How can a small protein grip a surface where greasy and charged side chains lie side by side? This site on a betaproteobacterial glycerophosphodiester phosphodiesterase mixes leucines and a phenylalanine with arginines, histidines and acids. A binder, here a 63-residue helical minibinder, has to cover the nonpolar groups without leaving the polar ones short of partners. All structures are computed, and the effect of each substitution is inferred from prediction rather than measured.

Target sequence: MHWPYPVGFAHRLGGALAPENTLAGLLLAHRLGVTAVECDVQLSADGVAVIAHDAELERTTSGNGALAAHTAAQLLQLDAGRHHHPAFAGEALPSLQKLAATLRRLGMAVNLELKPAGDARQMGQLCAAQIRQHWQGAALLPLVSSFSAEALAGVRQAAPELPLALLVEELNPARVAQAQALGCRALHVCHRALSAEWVAQLHGLGLAVMAWTVNQPQEMQCLRQWGVDMLCSDRPDRFDPAWAA

Starting binder: LAKIWSNPAMLSSPEGIEKFKKAVQILRNWYQSDKDYTDEERAEILEGIDVILKRIEEVLKNQ

This is the structural model for those sequences.
Amino acid sequence: MHWPYPVGFAHRLGGALAPENTLAGLLLAHRLGVTAVECDVQLSADGVAVIAHDAELERTTSGNGALAAHTAAQLLQLDAGRHHHPAFAGEALPSLQKLAATLRRLGMAVNLELKPAGDARQMGQLCAAQIRQHWQGAALLPLVSSFSAEALAGVRQAAPELPLALLVEELNPARVAQAQALGCRALHVCHRALSAEWVAQLHGLGLAVMAWTVNQPQEMQCLRQWGVDMLCSDRPDRFDPAWAA
Amino acid sequence: LAKIWSNPAMLSSPEGIEKFKKAVQILRNWYQSDKDYTDEERAEILEGIDVILKRIEEVLKNQ
């Protein structure tokens, strides 16, 4: 099976080493020699894709309330760095557009996780259109993942060229069948649900495997011995350098 | 300091990379002296920061 993505993905751009889902984190991951990152995508009130994990703003930004109730202009002015450490004060909540431009300048691959707040299918369609626009002409497209099958269906409908992955906490035959019915290229699985037998079975079906979120080097090595294709980690500093190829 | 973190153009020249390195060194010093961290939490973060600094030094030496 041909799989074009690197093994090591830095979780939420910079892992635990920077404020999550920020360009600061991305630049730190880049300096670590990391060539792939993961991040979370949500839509503003005016339908613009932005990079943030929580449905609410308070944990990671200077803002309050539901992210989806704010315009992109309001969101992009928020401080998204001080919560992590005062050294990152003034770090912005990024737009997908700015993230894409930066990733392409740095030659980095990305896994974009879609996190719908309302109509998941429509969210997938709107995100797919923006992803297609921002990666126009790119040699490697984003790997698009979601816990929401409806969001993935929306992406497939609007931009069928985008490779898809279903995120699952638990792994069983029904979840595998769901990924296959959606046309997913991969399953992104909580690492505690994986086994050597499961990885072999998924590969036999032509599915790549990402394990998340793996922070201990011994667990990373074990999962790689099982043949896991990708590792998402808060500790990208602990990746084997060969995992950037 | 904040403009250094989020500007990828800083990584396009030896001068920019040196400024980025200095920002990481300042961050390291803040984590080193930060009382809100346990010794174990501090050690984990410093381990990651030190790998970053090592990789930056390698880039600068290949100029």
């Amino acid at each position: 099976m041909h799989w074009p993505y690197p093994v090591g993905f830095a979780h939420r751009l910079g892992g635990a080493l920077a404020p999550e889902n920020t360009l600061a984190g991305l630049l730190l991951a880049h300096r670590l020699g990391v060539t792939a990152v993961e991040c979370d995508v949500q839509l503003s009130a005016d339908g613009v894709a932005v990079i943030a994990h929580d449905a609410e703003l308070e944990r990671t930004t200077s803002g309050n309330g539901a992210l989806a109730a704010h315009t992109a202009a309001q969101l992009l002015q928020l401080d998204a760095g001080r919560h992590h450490h005062p050294a990152f004060a003034g770090e912005a909540l990024p737009s997908l557009q700015k993230l894409a431009a930066t990733l392409r300048r740095l030659g980095m691959a990305v896994n974009l996780e879609l996190k719908p707040a309302g109509d998941a299918r429509q969210m997938g369609q709107l995100c797919a259109a923006q992803i297609r626009q921002h990666w126009q002409g790119a040699a490697l497209l984003p790997l698009v993942s979601s816990f929401s099958a409806e969001a993935l269906a929306g992406v497939r409908q609007a931009a069928p060229e985008l490779p898809l992955a279903l995120l699952v906490e638990e792994l069983n035959p029904a979840r595998v069948a769901q990924a296959q019915a959606l046309g997913c290229r991969a399953l992104h699985v909580c690492h505690r649900a994986l086994s050597a037998e499961w990885v072999a079975q998924l590969h036999g079906l032509g599915l790549a495997v990402m394990a998340w979120t793996v922070n201990q080097p011994q667990e990373m090595q074990c999962l790689r011995q099982w043949g896991v294709d990708m590792l998402c980690s808060d500790r990208p500093d602990r990746f084997d350098p060969a995992w950037a190829a | 300091l904040a403009k250094i973190w989020s500007n990828p153009a800083m990584l396009s020249s030896p001068e920019g990379i040196e400024k980025f390195k200095k920002a990481v060194q300042i961050l390291r010093n803040w984590y080193q002296s930060d009382k809100d961290y346990t010794d174990e939490e501090r050690a984990e973060i410093l381990e990651g920061i030190d790998v970053i600094l090592k990789r930056i030094e390698e880039v600068l030496k290949n100029q």

Each round modifies the best design so far, called the template.

## Round 1: S6R

Judged against the template, the S6R variant's predicted hold on the target is looser. Binder Ser6, in helix 1, grazes target Leu23, Leu27 and Glu91. Arginine could pair with the glutamate but may be too bulky beside the leucines; the variant's placement is too uncertain to tell.

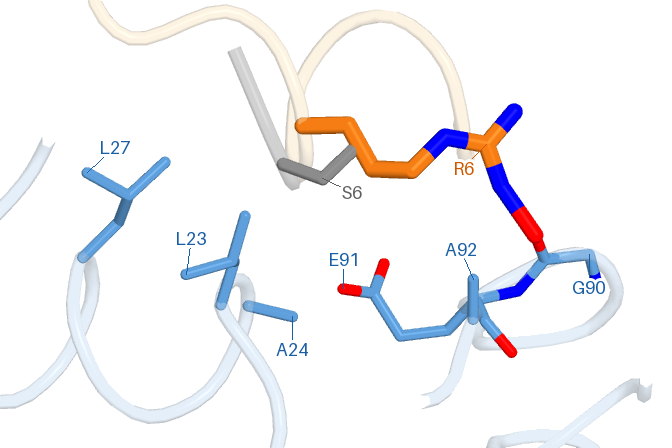
S6R near target Leu23, Leu27 and Glu91, with the old side chain gray, the new one orange and target residues blue. In every panel, a dashed line is a polar contact in that particular model; the description keeps to bonds found in a majority of the models.

## Round 2: F20I

The modelled interface for F20I is far worse than the template's. Binder Phe20, in helix 3, rests on target Leu27, Leu28 and Arg31. A shorter, branched isoleucine probably cannot cover this patch as the flat ring does.

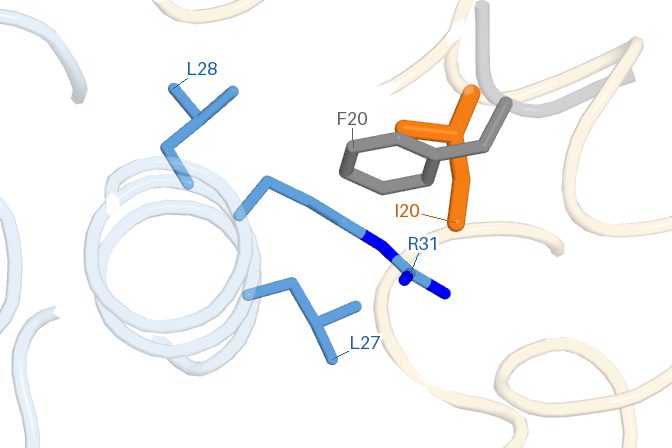
F20I with target Leu27, Leu28 and Arg31.

## Round 3: V24Y+W30Q+V51I

For V24Y+W30Q+V51I, the expected consequence for complex formation is a loss. Binder Val24 brushes target Leu28, binder Trp30 lies against target His85 and Ala87, and binder Val51 meets target Leu32 and Asp237. Two side chains grow while an aromatic ring disappears, and these effects cannot be separated.

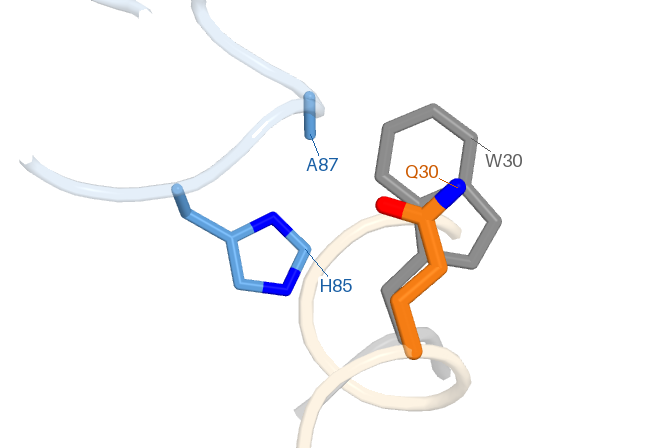
W30Q beside target His85 and Ala87.

## Round 4: A2Y+I4L+S12Y

When it comes to A2Y+I4L+S12Y, predicted binding gets worse. Binder Ala2 sits against target Gly90, binder Ile4 skims target Leu27, and binder Ser12 hydrogen-bonds to target Arg105. Tyrosines may fit poorly in place of two small residues, though no substitution is isolated.

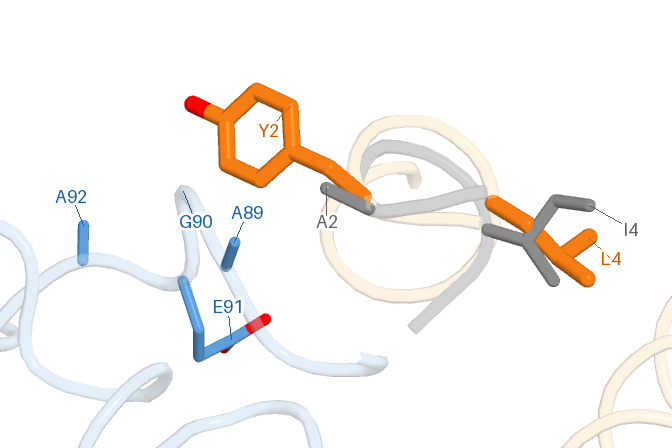
A2Y and I4L near the target stretch from Ala89 to Ala92.

## Round 5: A2E+Y31F+E44D

If you make A2E+Y31F+E44D, computed binding goes down sharply. Binder Tyr31 hydrogen-bonds to target His84, and phenylalanine lacks its hydroxyl. Binder Glu44 forms salt bridges with target Arg235 and Arg238, which the shorter aspartate may struggle to reach. Either could matter, as could the new charge near target Gly90.

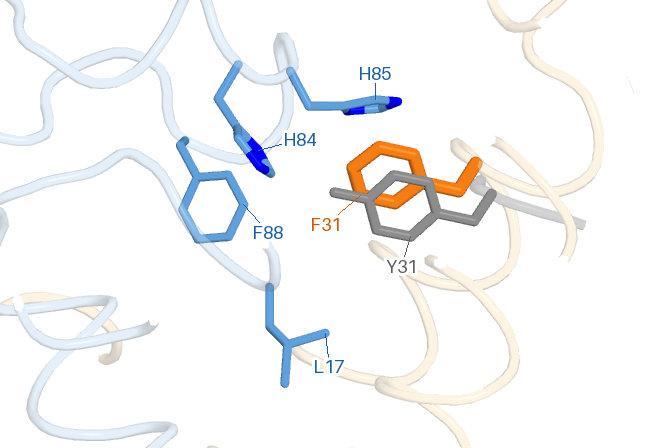
Y31F among target Leu17, His84, His85 and Phe88.

## Round 6: I56K

Compared with the template, I56K has a much looser predicted hold. Binder Ile56, in helix 4, leans on target Arg31. Lysine would put a positive charge beside another, so repulsion is a plausible cause.

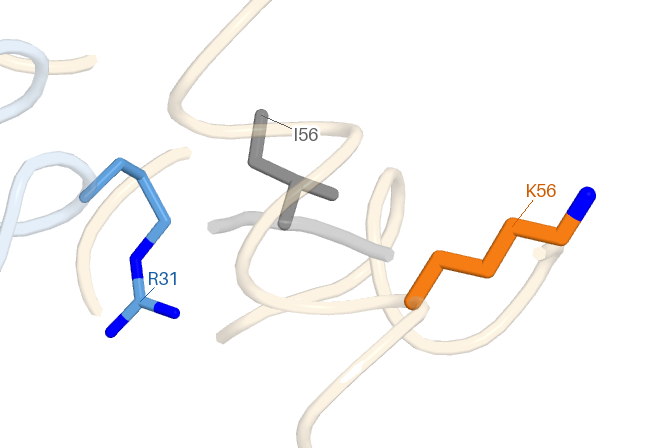
I56K laid onto the template's pose, beside target Arg31.

## Round 7: F20W

The computed interface for F20W is far poorer than the template's. Tryptophan keeps an aromatic face for target Leu27, Leu28 and Arg31, but its double ring is larger. Together with round 2, this suggests that the patch selects for shape as well as hydrophobicity.

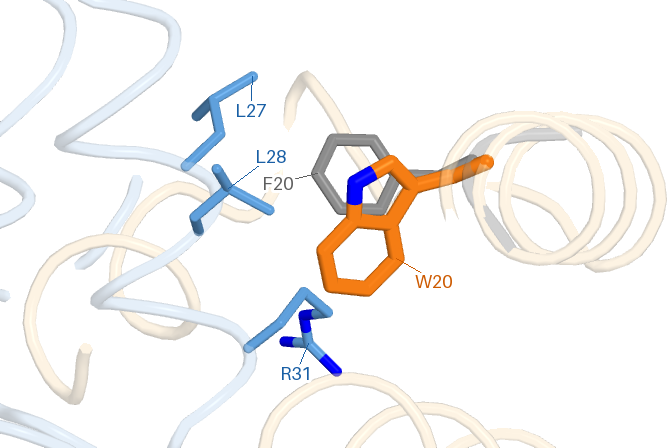
F20W superimposed on the template's pose, with target Leu27, Leu28 and Arg31.

## Round 8: A9W+F20L+Y31P

A9W+F20L+Y31P brings a large predicted loss in complex formation. Binder Ala9 only brushes target Arg105, but the binder also gives up the Phe20 ring and the Tyr31 contacts with target His84 and His85. Proline, lacking a backbone NH, may additionally distort helix 3.

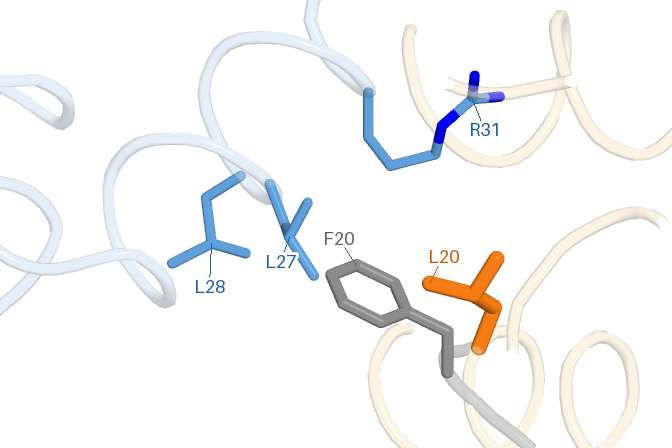
F20L laid onto the template's pose, facing target Leu27, Leu28 and Arg31.

## Round 9: S12Y+I45F+G48N

With S12Y+I45F+G48N, modelled binding gets much worse. The binder serine that bonds to target Arg105 is replaced. In helix 4, binder Ile45 grazes target Leu17, and binder Gly48 lies close to target Leu17, Leu32, Arg235 and Asp237. All three residues grow, making crowding a reasonable guess.

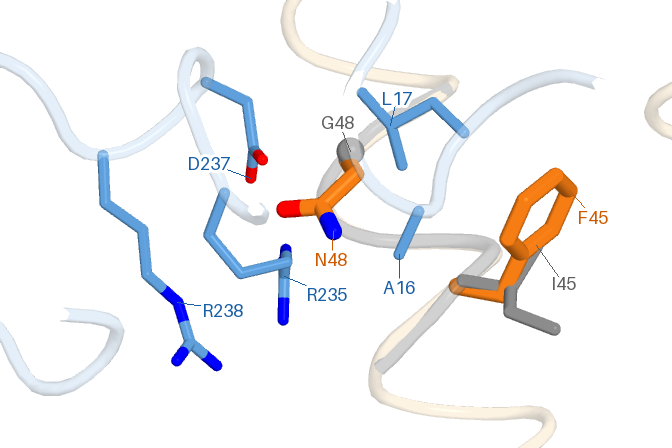
G48N and I45F on the template's pose, near target Leu17, Arg235 and Asp237.

## Round 10: I4W+G48V+I52W

Make I4W+G48V+I52W, and expected binding falls steeply. Binder Ile4 is peripheral, whereas binder Ile52 already fits against target Leu28 and Leu32. Enlarging both it and Gly48, one helical turn away, may push helix 4 off the target.

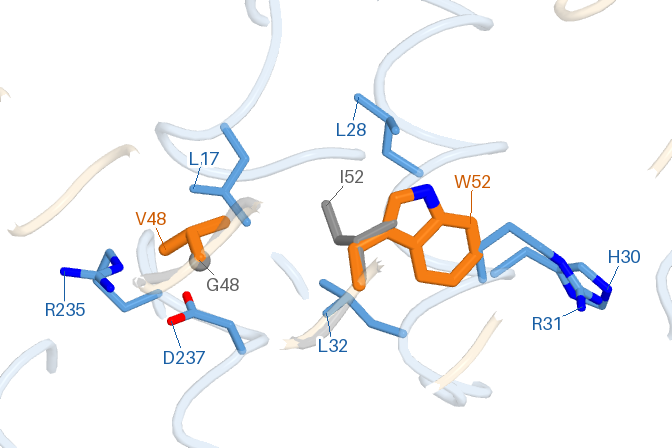
I52W and G48V on the template's pose, with target Leu28, Leu32 and Asp237.

## Round 11: G48F

Against the template, the G48F variant's modelled grip is far looser. This round isolates binder Gly48. Its light contacts might suggest room to fill, but all three replacements tried are consistent with a close approach that leaves little space for a side chain.

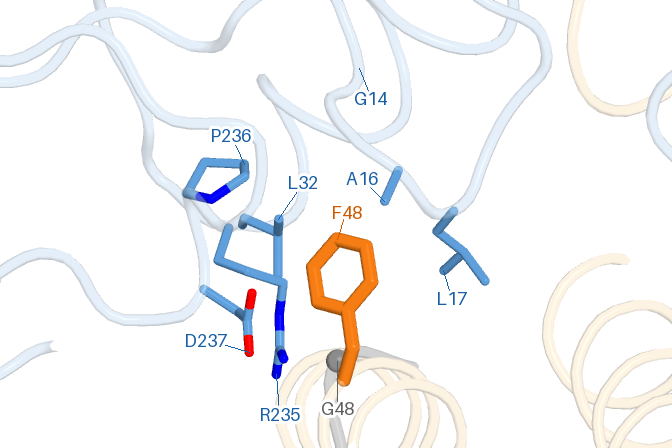
G48F among target Leu17, Leu32, Arg235 and Asp237.

## Round 12: E47W

The predicted interface for E47W is much worse than the template's. Binder Glu47 forms salt bridges with target Arg235 and Arg238, although it also lies near target Asp237. Losing the attraction apparently outweighs any relief from the like charge, and tryptophan's bulk may add to the cost.

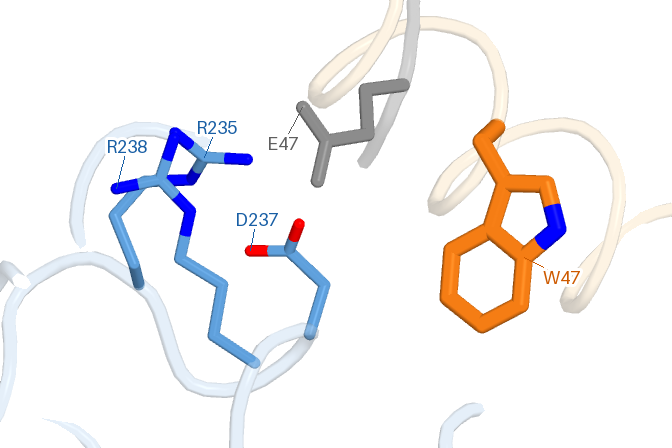
E47W with target Arg235, Asp237 and Arg238.

## Round 13: S6D+F20P+E47A

For S6D+F20P+E47A, the computed effect on complex formation is a large loss. The binder sheds both the Phe20 ring and the Glu47 salt bridges, at positions already sensitive individually. It also gains a proline within a helix and an acid near target Glu91.

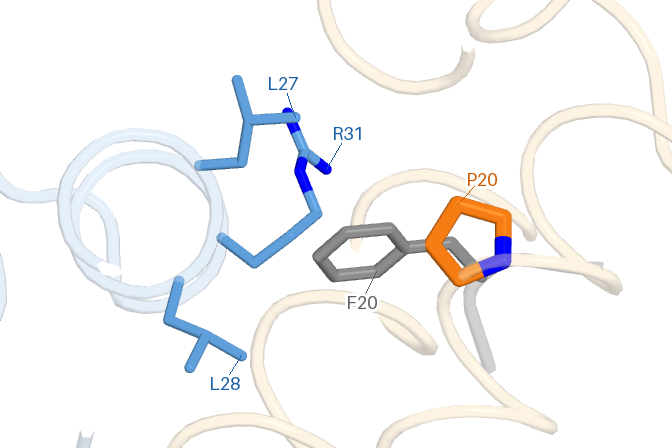
F20P laid onto the template's pose, by target Leu27, Leu28 and Arg31.

## Round 14: Y37N

When it comes to Y37N, predicted binding gets far better, and the variant becomes the template. Binder Tyr37, in the loop between helices 3 and 4, scarcely reaches target His84, and Asn37 makes no persistent target contact. The contacts do not explain the gain; asparagine may simply suit the loop's conformation.

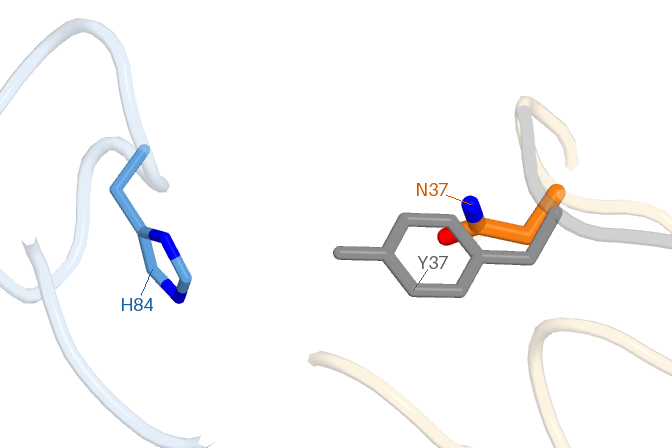
Y37N near target His84.

## Round 15: S12E

If you make S12E, expected binding goes up, and the substitution joins Y37N in the template. In helix 2, the hydrogen bond from binder Ser12 to target Arg105 gives way to a salt bridge from Glu12. Adding charge complementarity to an existing polar contact probably accounts for the improvement.

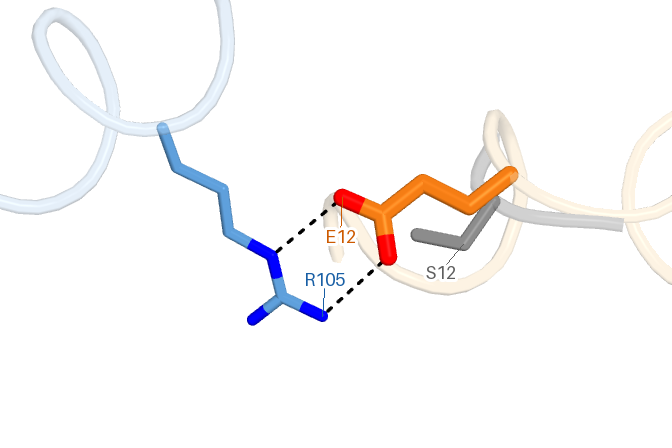
S12E beside target Arg105.

## Round 16: L11I+E12R+E47Y

Judged against the template, L11I+E12R+E47Y has a far looser predicted hold. Binder Leu11 nestles against target Leu27, His30 and Arg31, where different branching may fit poorly. The other substitutions remove the acids paired with target Arg105, Arg235 and Arg238 at these positions, and introduce a like charge near the first. Their separate costs are unknown.

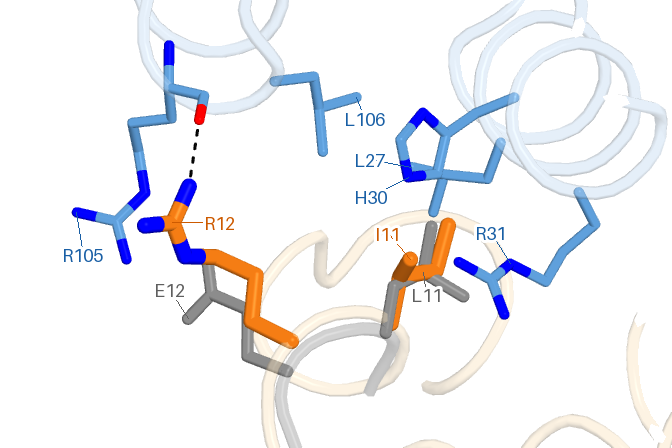
L11I and E12R with target Leu27, His30, Arg31 and Arg105.

## Round 17: W5L

The modelled interface for W5L is far worse than the template's. Binder Trp5, in helix 1, covers target Ala24, Leu28 and Phe88 and hydrogen-bonds to the backbone of target Ala87. Leucine's side chain is smaller and has no donor, which plausibly explains the loss in this template.

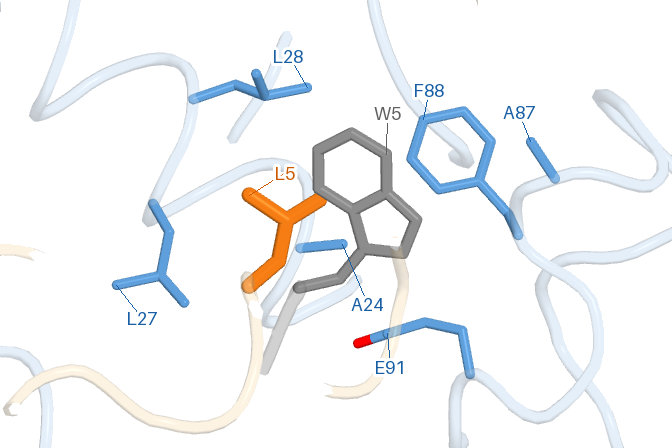
W5L among target Ala24, Leu28, Ala87 and Phe88.

## Round 18: W5L+W30A+I45K

For W5L+W30A+I45K, the predicted consequence for complex formation is a large gain, and all three enter the template. Binder Leu5 retains only the contact with target Phe88. Binder Ala30 makes a backbone hydrogen bond to target His85 in place of the tryptophan's packing. Binder Lys45, like the isoleucine before it, grazes target Ala16 and Leu17, and now also His84.

Nearby contacts change too: binder Ala2 trades target Gly90 for Glu91, binder Ser6 meets target Ala24, and binder Pro8 reaches target Leu27. This suggests that the binder's N-terminal end settles differently. Since W5L alone is harmful, the gain depends on W30A, I45K or both.

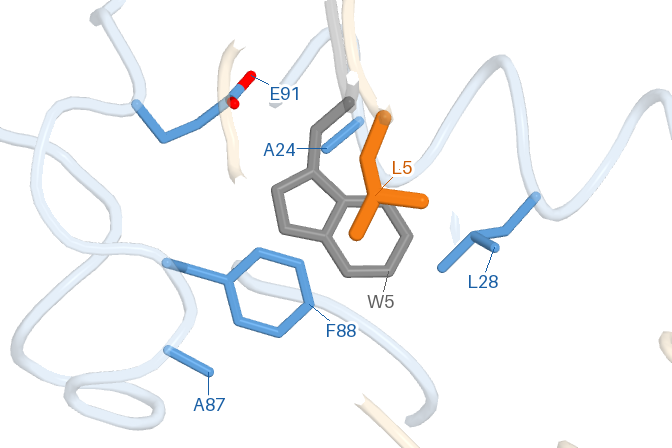
W5L in the triple variant, with target Ala24, Leu28, Phe88 and Glu91.

## What the predictions favor

The best design overall carries W5L+S12E+W30A+Y37N+I45K. Its predicted binding is far better than the starting binder's, and its interface is modelled with confidence.

Final binder: LAKILSNPAMLESPEGIEKFKKAVQILRNAYQSDKDNTDEERAEKLEGIDVILKRIEEVLKNQ

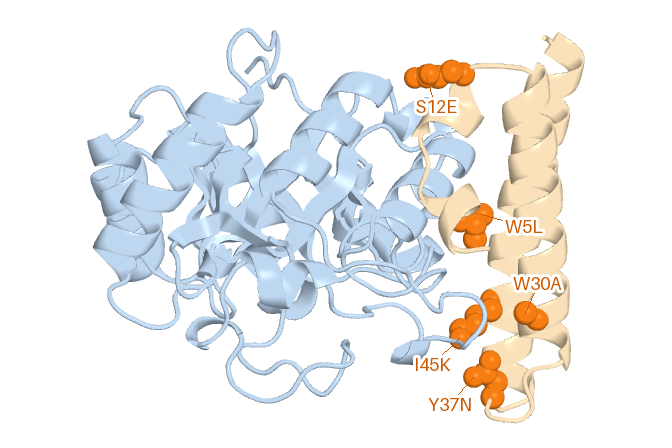
The final complex, with the target pale blue, the binder pale orange and side chains that differ from the start as orange spheres.

The predictions favor closely fitted nonpolar residues over target Leu27, Leu28, Arg31 and Leu32, supplied by binder Leu11, Phe20, Val51, Ile52 and Ile56. Phenylalanine outranks every alternative tried at binder position 20, as glycine does at 48. Around this core they favor acids facing arginines: binder Glu12 for target Arg105, and binder Glu44 and Glu47 for target Arg235 and Arg238. The target's His84, His85 and Phe88 are met by binder Leu5, Leu27, Ala30 and Tyr31, while asparagine is preferred to tyrosine at binder loop position 37.

The changes to avoid in the binder, by these predictions, are bulk at 48, a positive charge at 56 and loss of the acids at 12 or 47. Leucine at position 5 is favored only in the company of Ala30 and Lys45, so these three are best kept together.